# Editing a minibinder against the lipoprotein TssJ

TssJ is a lipoprotein of the bacterial type VI secretion system. The version used here came from Burkholderiales, and its sequence may cover just one domain.

Target sequence: MSRLLPDLLKRLFVVGLAALLWGCSSTPKPTQVEIQLVGTADVNPDTRNRPSPVMVRVYELKTPAAFESADFFSLFDKDRETLAADLNTRDEFVLQPGQNLSLKRIAKPDTRFVAVLVAYRDLENARWRAVGGLNLGKKQVVRITAGPRAVDLSVARK

The starting design was a 66-residue minibinder: QKFYFEKVLGLTFSEAKEKLLEFIKEMPKYFPSKKSEKIIKRLMKSAIKRGDLKMIKIFLIVYVPQ

The site on the target comprised a helical patch (F72, F73, F76, D77), a strand surface (including V54, M55, E92 and V94) and loops, notably the one running from A119 to N125. The binder met it mainly with helices 3 and 4 and the loop leading into helix 3.

All structures and outcomes here were computed, and none was confirmed by experiment. Each variant was made by editing the best binder so far, called the reference, and was compared with it.

1. F3L+R42K+R50K+Y63E was predicted to bind far worse than the reference, which was still the starting design. The binder took a different pose. In helix 3, K42 left target F73 for F76 and D77, coming close to the like-charged target R57, while K50 paired with target E92 instead of D77. In helix 4, E63 formed a salt bridge with target R121 but lost the tyrosine's hydrogen bond to the target A119 backbone. Position 3 made no lasting contact.

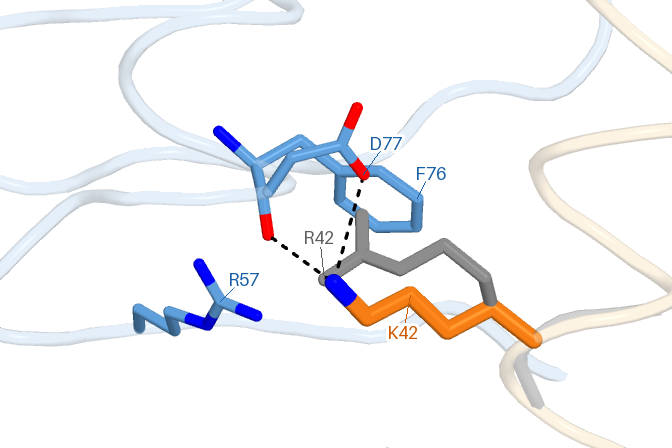
R42K is shown with target R57, F76 and D77, with the old side chain gray, the new one orange and target residues blue. Here and below, any dashes link polar atoms that lie close in one sampled model; the text counts only contacts that most of the models share.

2. F31L+I58R left predicted affinity about where it was. In the loop before helix 3, leucine lay against target R121 as phenylalanine had. In helix 4, R58 kept contact with target M55 and traded V94 for a salt bridge to E92, perhaps an even exchange. The reference stayed.

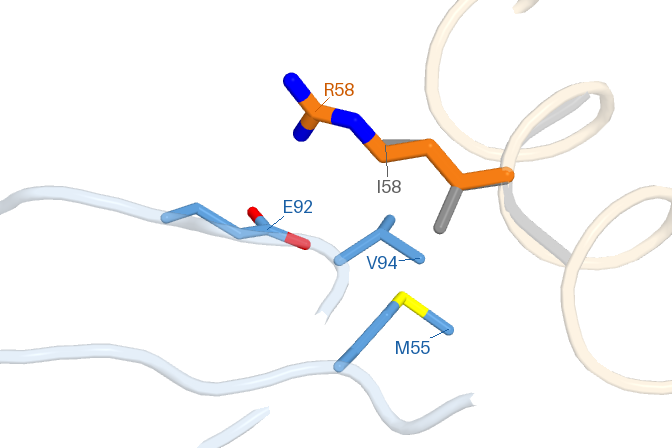
I58R is shown beside target M55, E92 and V94.

3. S33K+K35N+R50Y+F59E gave a far looser predicted binder, with no reliable pose. Binder S33 and K35 had both contacted target E124, R50 had paired with target D77, and F59 in helix 4 had rested on target F76. Removing a salt bridge and putting a charge against an aromatic ring were both plausible costs.

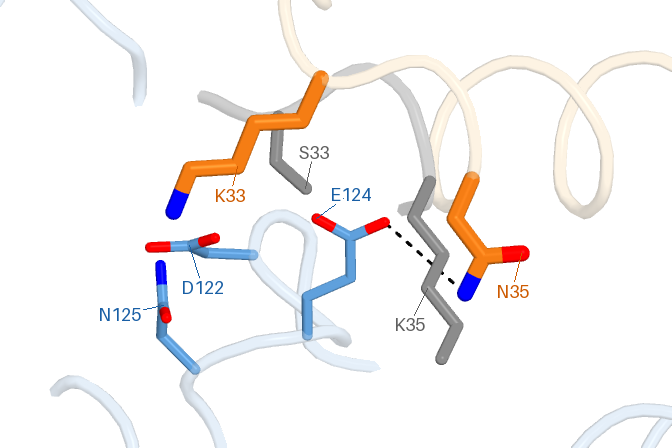
S33K and K35N are shown near target D122, E124 and N125.

4. Q1W+S36R was expected to be much inferior to the reference, and the binder could not be placed with confidence. Position 1 had no steady hold on the target, but S36 in helix 3 had nestled against target D122 and hydrogen-bonded to the backbone of L123 and E124. Arginine was probably too long for that spot.

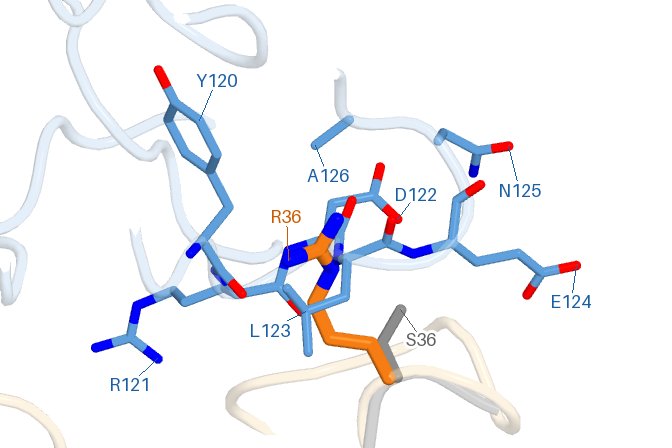
S36R is shown against the target stretch from Y120 to A126.

5. S46K+F59W brought a decline in predicted affinity. In helix 3, K46 replaced the serine's hydrogen bond to target D77 with a salt bridge and also touched F73. W59 sat on target F76, like the phenylalanine before it. These contacts did not explain the decline.

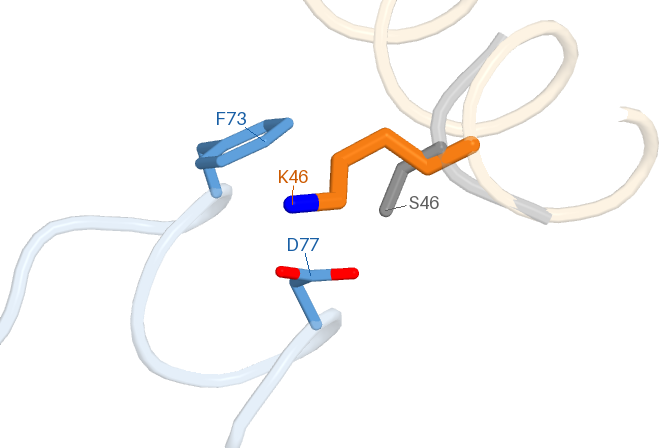
S46K is shown with target F73 and D77.

6. With S36E+I39V+V62F+Y63D, the modelled binder was far weaker and had no dependable pose. The edits put acids in place of binder S36 and Y63, both hydrogen-bond partners of the target backbone. They also shortened I39, which had touched target L123, and enlarged V62, which had fitted against target V54 and V94. Charge repulsion from target D122 and E124 may have contributed.

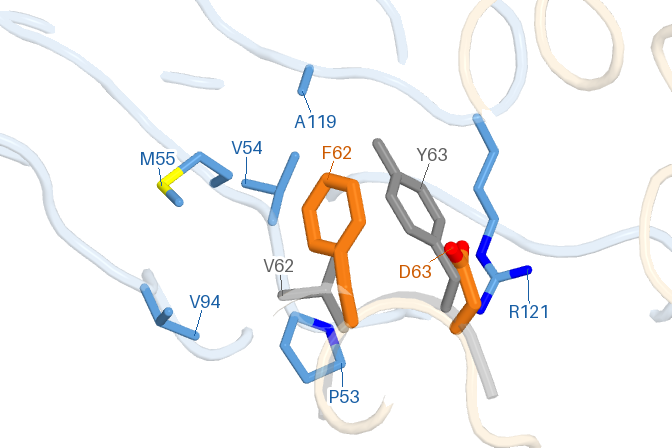
V62F and Y63D are shown with target P53, V54, M55, V94, A119 and R121.

7. R42Q+R50I+I58V+I61L was predicted to fall far below the reference, again without a trustworthy pose. Helix 3 lost the arginines that had met target F73 and D77. In helix 4, I58 had covered target M55 and V94, while I61 had only grazed P53. The lost salt bridge to D77 was one suspect among several.

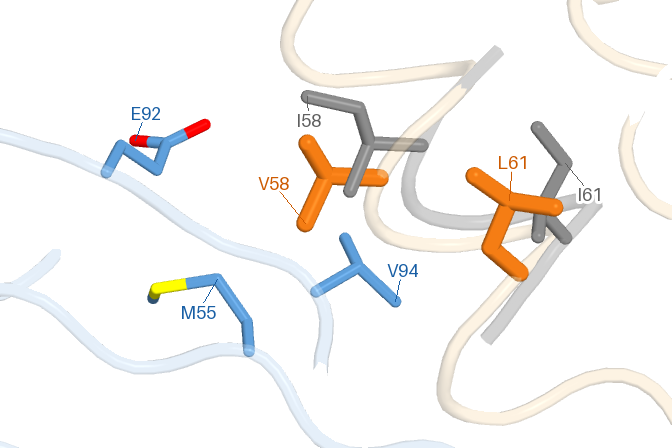
I58V and I61L are shown near target M55, E92 and V94.

8. K19A+S33T improved predicted affinity. In the loop, T33 kept the serine's hydrogen bond to target E124 and added packing against it, as threonine's extra methyl group allows. Position 19 in helix 2 stayed clear of the target, and binder K54 gained a salt bridge to target E92. Neither edit could be credited alone, and both were carried into the new reference.

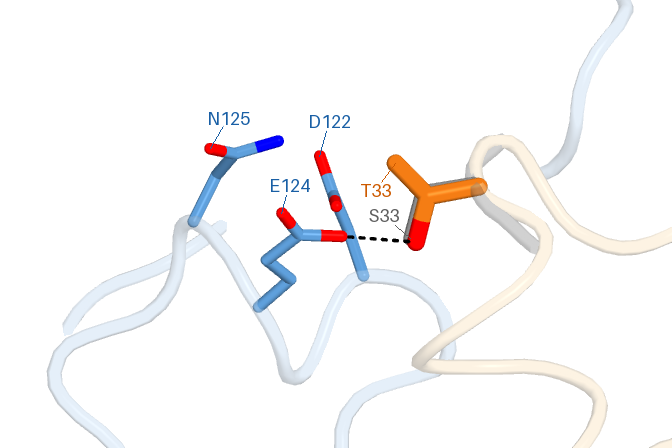
S33T is shown beside target D122, E124 and N125.

9. L43Q+P65I produced a much looser predicted binder whose placement was uncertain. Binder L43, in helix 3, had sat among target F72, F73, F76 and D77, whereas P65 in the tail had hardly reached the target. A polar glutamine was probably a poor match for three aromatic rings.

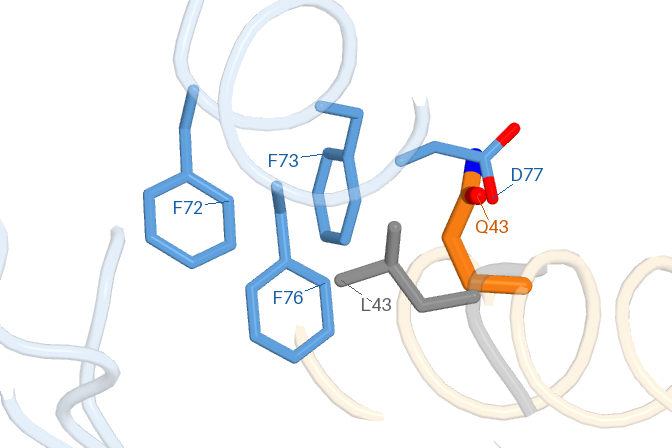
L43Q is shown among target F72, F73, F76 and D77.

10. L43V+I61W was predicted to be on par with the reference, which was retained. The smaller V43 still touched target F73 and F76 but let go of F72 and D77. Binder I40 picked up target F72 and W61 leaned on target V94, possibly compensating, while binder K54 lost its salt bridge.

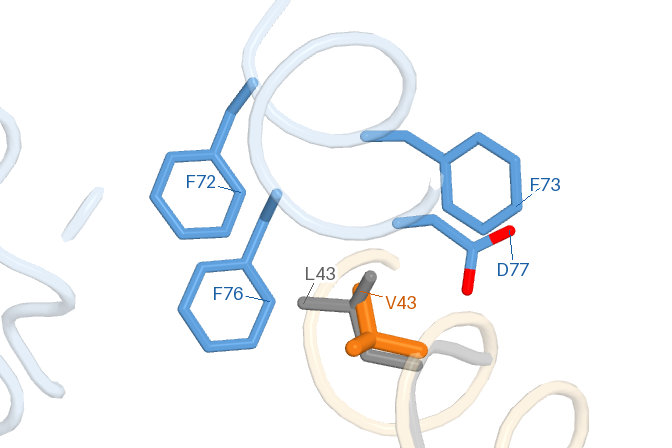
L43V is shown with target F72, F73, F76 and D77.

11. R50K+V62T made no clear difference to predicted affinity and was not kept. K50 preserved the salt bridge to target D77 and added a hydrogen bond to its backbone. T62, similar in shape to valine, held on to target V54, V94 and R121 and also reached P53. Both edits seemed to preserve their positions' roles.

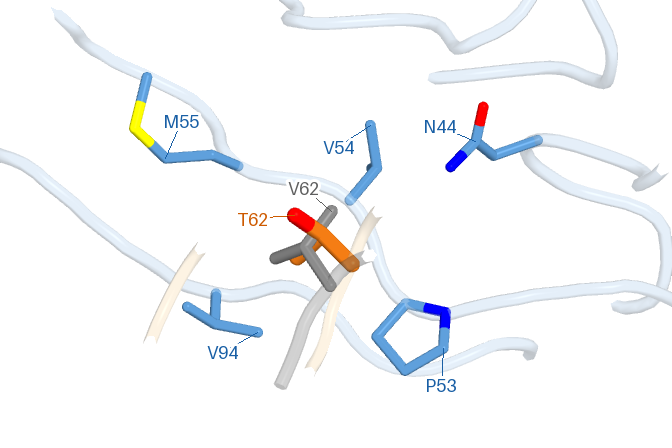
V62T is shown with target N44, P53, V54, M55 and V94.

12. K35E+L43I+R50Q+I58F gave a far weaker binder in the prediction. I43 kept only target F73 and F76, but valine had done the same in variant 10 without a net cost. F58 added contact with target E92. Electrostatics offered a likelier explanation: E35 set an acid against target E124, Q50 scarcely reached target D77, and binder K54 lost its salt bridge.

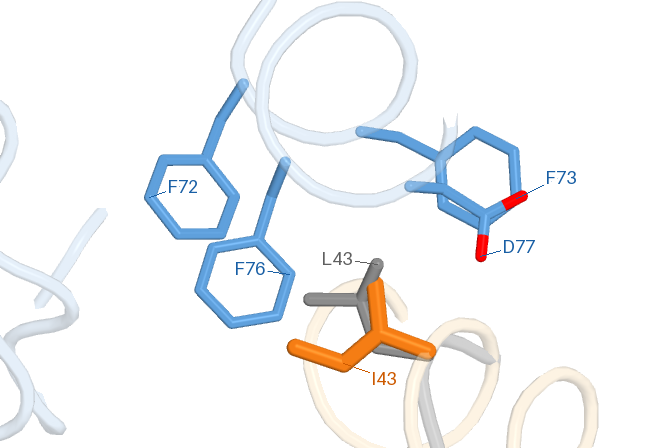
L43I is shown among target F72, F73, F76 and D77.

13. T33S+R50K+M55Q+V62T was expected to match the reference, so it did not replace it. K50 and T62 behaved as in variant 11, and Q55 in helix 4 lay on target F76 as the methionine had. S33 kept the hydrogen bond to target E124 but gave up the packing, and binder K54 lost its link to target E92. That cast doubt on how much either contact had mattered in variant 8.

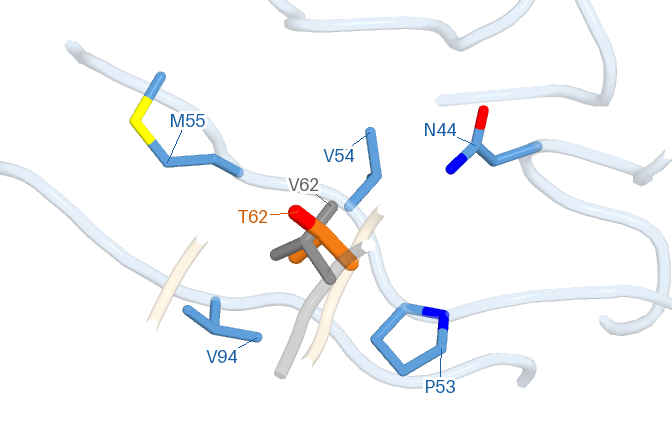
V62T is shown near target P53, V54, M55 and V94.

14. F31E+Y63A caused a steep drop in predicted affinity and left no convincing pose. Both original rings had lain against target R121, and Y63 had also hydrogen-bonded to the target A119 backbone. Glutamate could in principle pair with arginine, but the result suggested that R121 was better served by bulky neighbors.

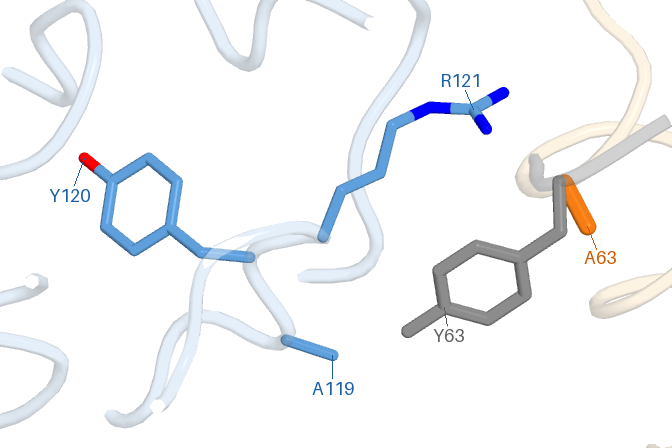
Y63A is shown beside target A119, Y120 and R121.

15. F31G+K35L+I40V+Y63F was modelled as a much looser binder, with no well-defined pose. G31 had no side chain to offer target R121, and F63 lacked the hydroxyl that had reached the target A119 backbone. The helix 3 edits altered residues facing target E124 and L123. The effects could not be separated.

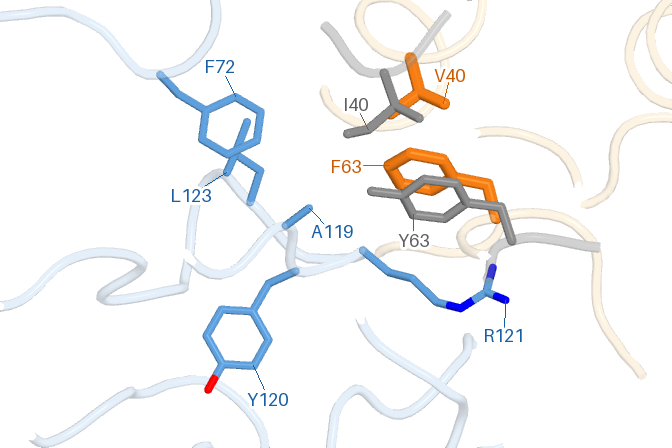
Y63F and I40V are shown with target F72, A119, Y120, R121 and L123.

16. R42K+Y63H was predicted to be far inferior to the reference. K42 still touched target F73. H63 kept its main-chain hydrogen bond to target R121 but lost the packing there and the bond to target A119, and binder Y30 and P32 lost their contacts with R121 too. Histidine was probably too short to do tyrosine's job.

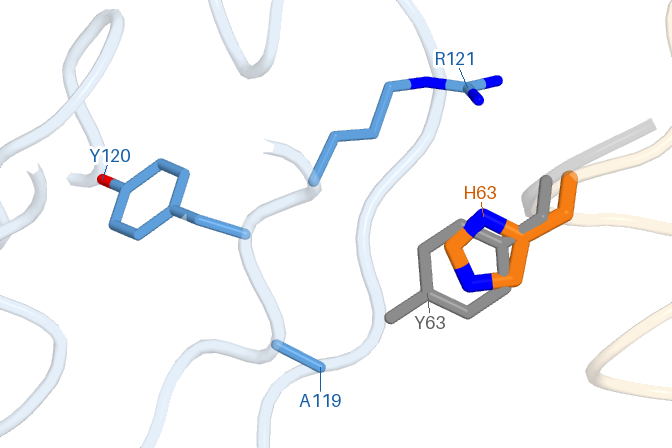
Y63H is shown with target A119, Y120 and R121.

17. F5I+I40Y+K45L+R50K raised predicted affinity. In helix 3, I40 had touched only target L123, whereas Y40 also packed against F72, A119 and Y120 and hydrogen-bonded to the backbone of the last two. Binder S36 and Y63 gained bonds to the target backbone, though K54 lost its salt bridge. Positions 5 and 45 made no steady contact, and K50 bound target D77 as in the neutral variants 11 and 13. I40Y was therefore the likeliest contributor, though never tested alone. All four edits entered the reference.

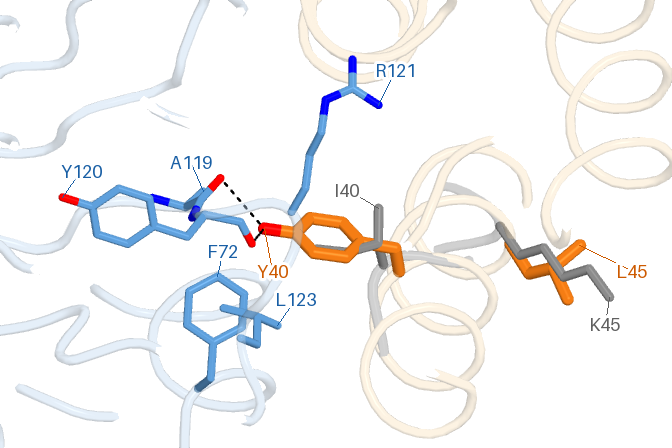
I40Y and K45L are shown with target F72, A119, Y120, R121 and L123.

18. F31V+S46A yielded a far looser predicted binder in a shifted pose. V31 no longer reached target R121, and A46 could not hydrogen-bond to target D77. Binder T33 also came away from target E124. Shrinking side chains at two separate parts of the site may have let the binder slip.

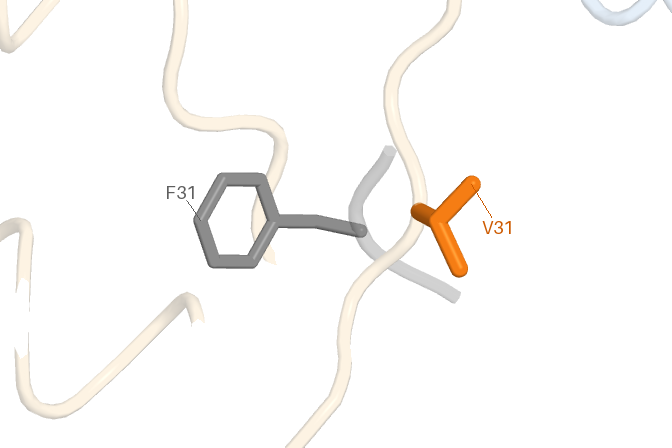
F31V is shown with no target residue close enough to draw.

19. F31K+K35R was expected to bind much less well than the reference. R35 stayed against target E124, but K31 left target R121 and only brushed T47. Binder K29, Y30 and S36 lost hydrogen bonds to target T47, R121 and E124, respectively. A positive charge probably made a poor substitute for a hydrophobic group beside an arginine.

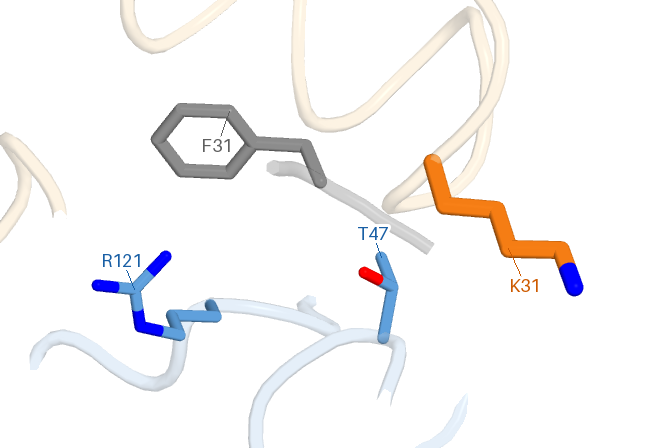
F31K is shown with target T47 and R121.

The best design overall was variant 17, which carried F5I+K19A+S33T+I40Y+K45L+R50K. It was predicted to bind better than the starting design, with a confidently modelled interface.

Final sequence: QKFYIEKVLGLTFSEAKEALLEFIKEMPKYFPTKKSEKIYKRLMLSAIKKGDLKMIKIFLIVYVPQ

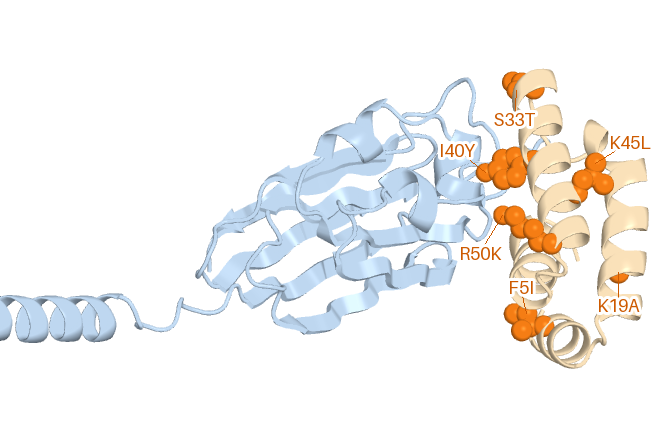
The final complex is shown with the target pale blue, the binder pale orange and the side chains that differ from the start as orange spheres.

So what did TssJ want from a binder? Since edits always came in groups, the answers were inferences. Along the target's A119 to E124 loop, the predictions favored side chains that combined packing with hydrogen bonds to the backbone: tyrosines at binder positions 40 and 63 and a small serine at 36, with threonine or serine at 33 to meet E124. Binder position 31 did best with phenylalanine or leucine against target R121.

At the target's helical patch, the predictions favored a hydrophobic residue such as leucine at binder position 43 and phenylalanine at 59, with serine at 46 and lysine or arginine at 50 to hold target D77. The strand surface appeared more forgiving, accepting isoleucine or arginine at binder position 58 and valine or threonine at 62.

The edits to avoid were those seen only in variants with much weaker predicted binding: any tested replacement of binder Y63, a charged residue at 36, a small or charged one at 31, glutamine at 43, and loss of the positive charge at 50.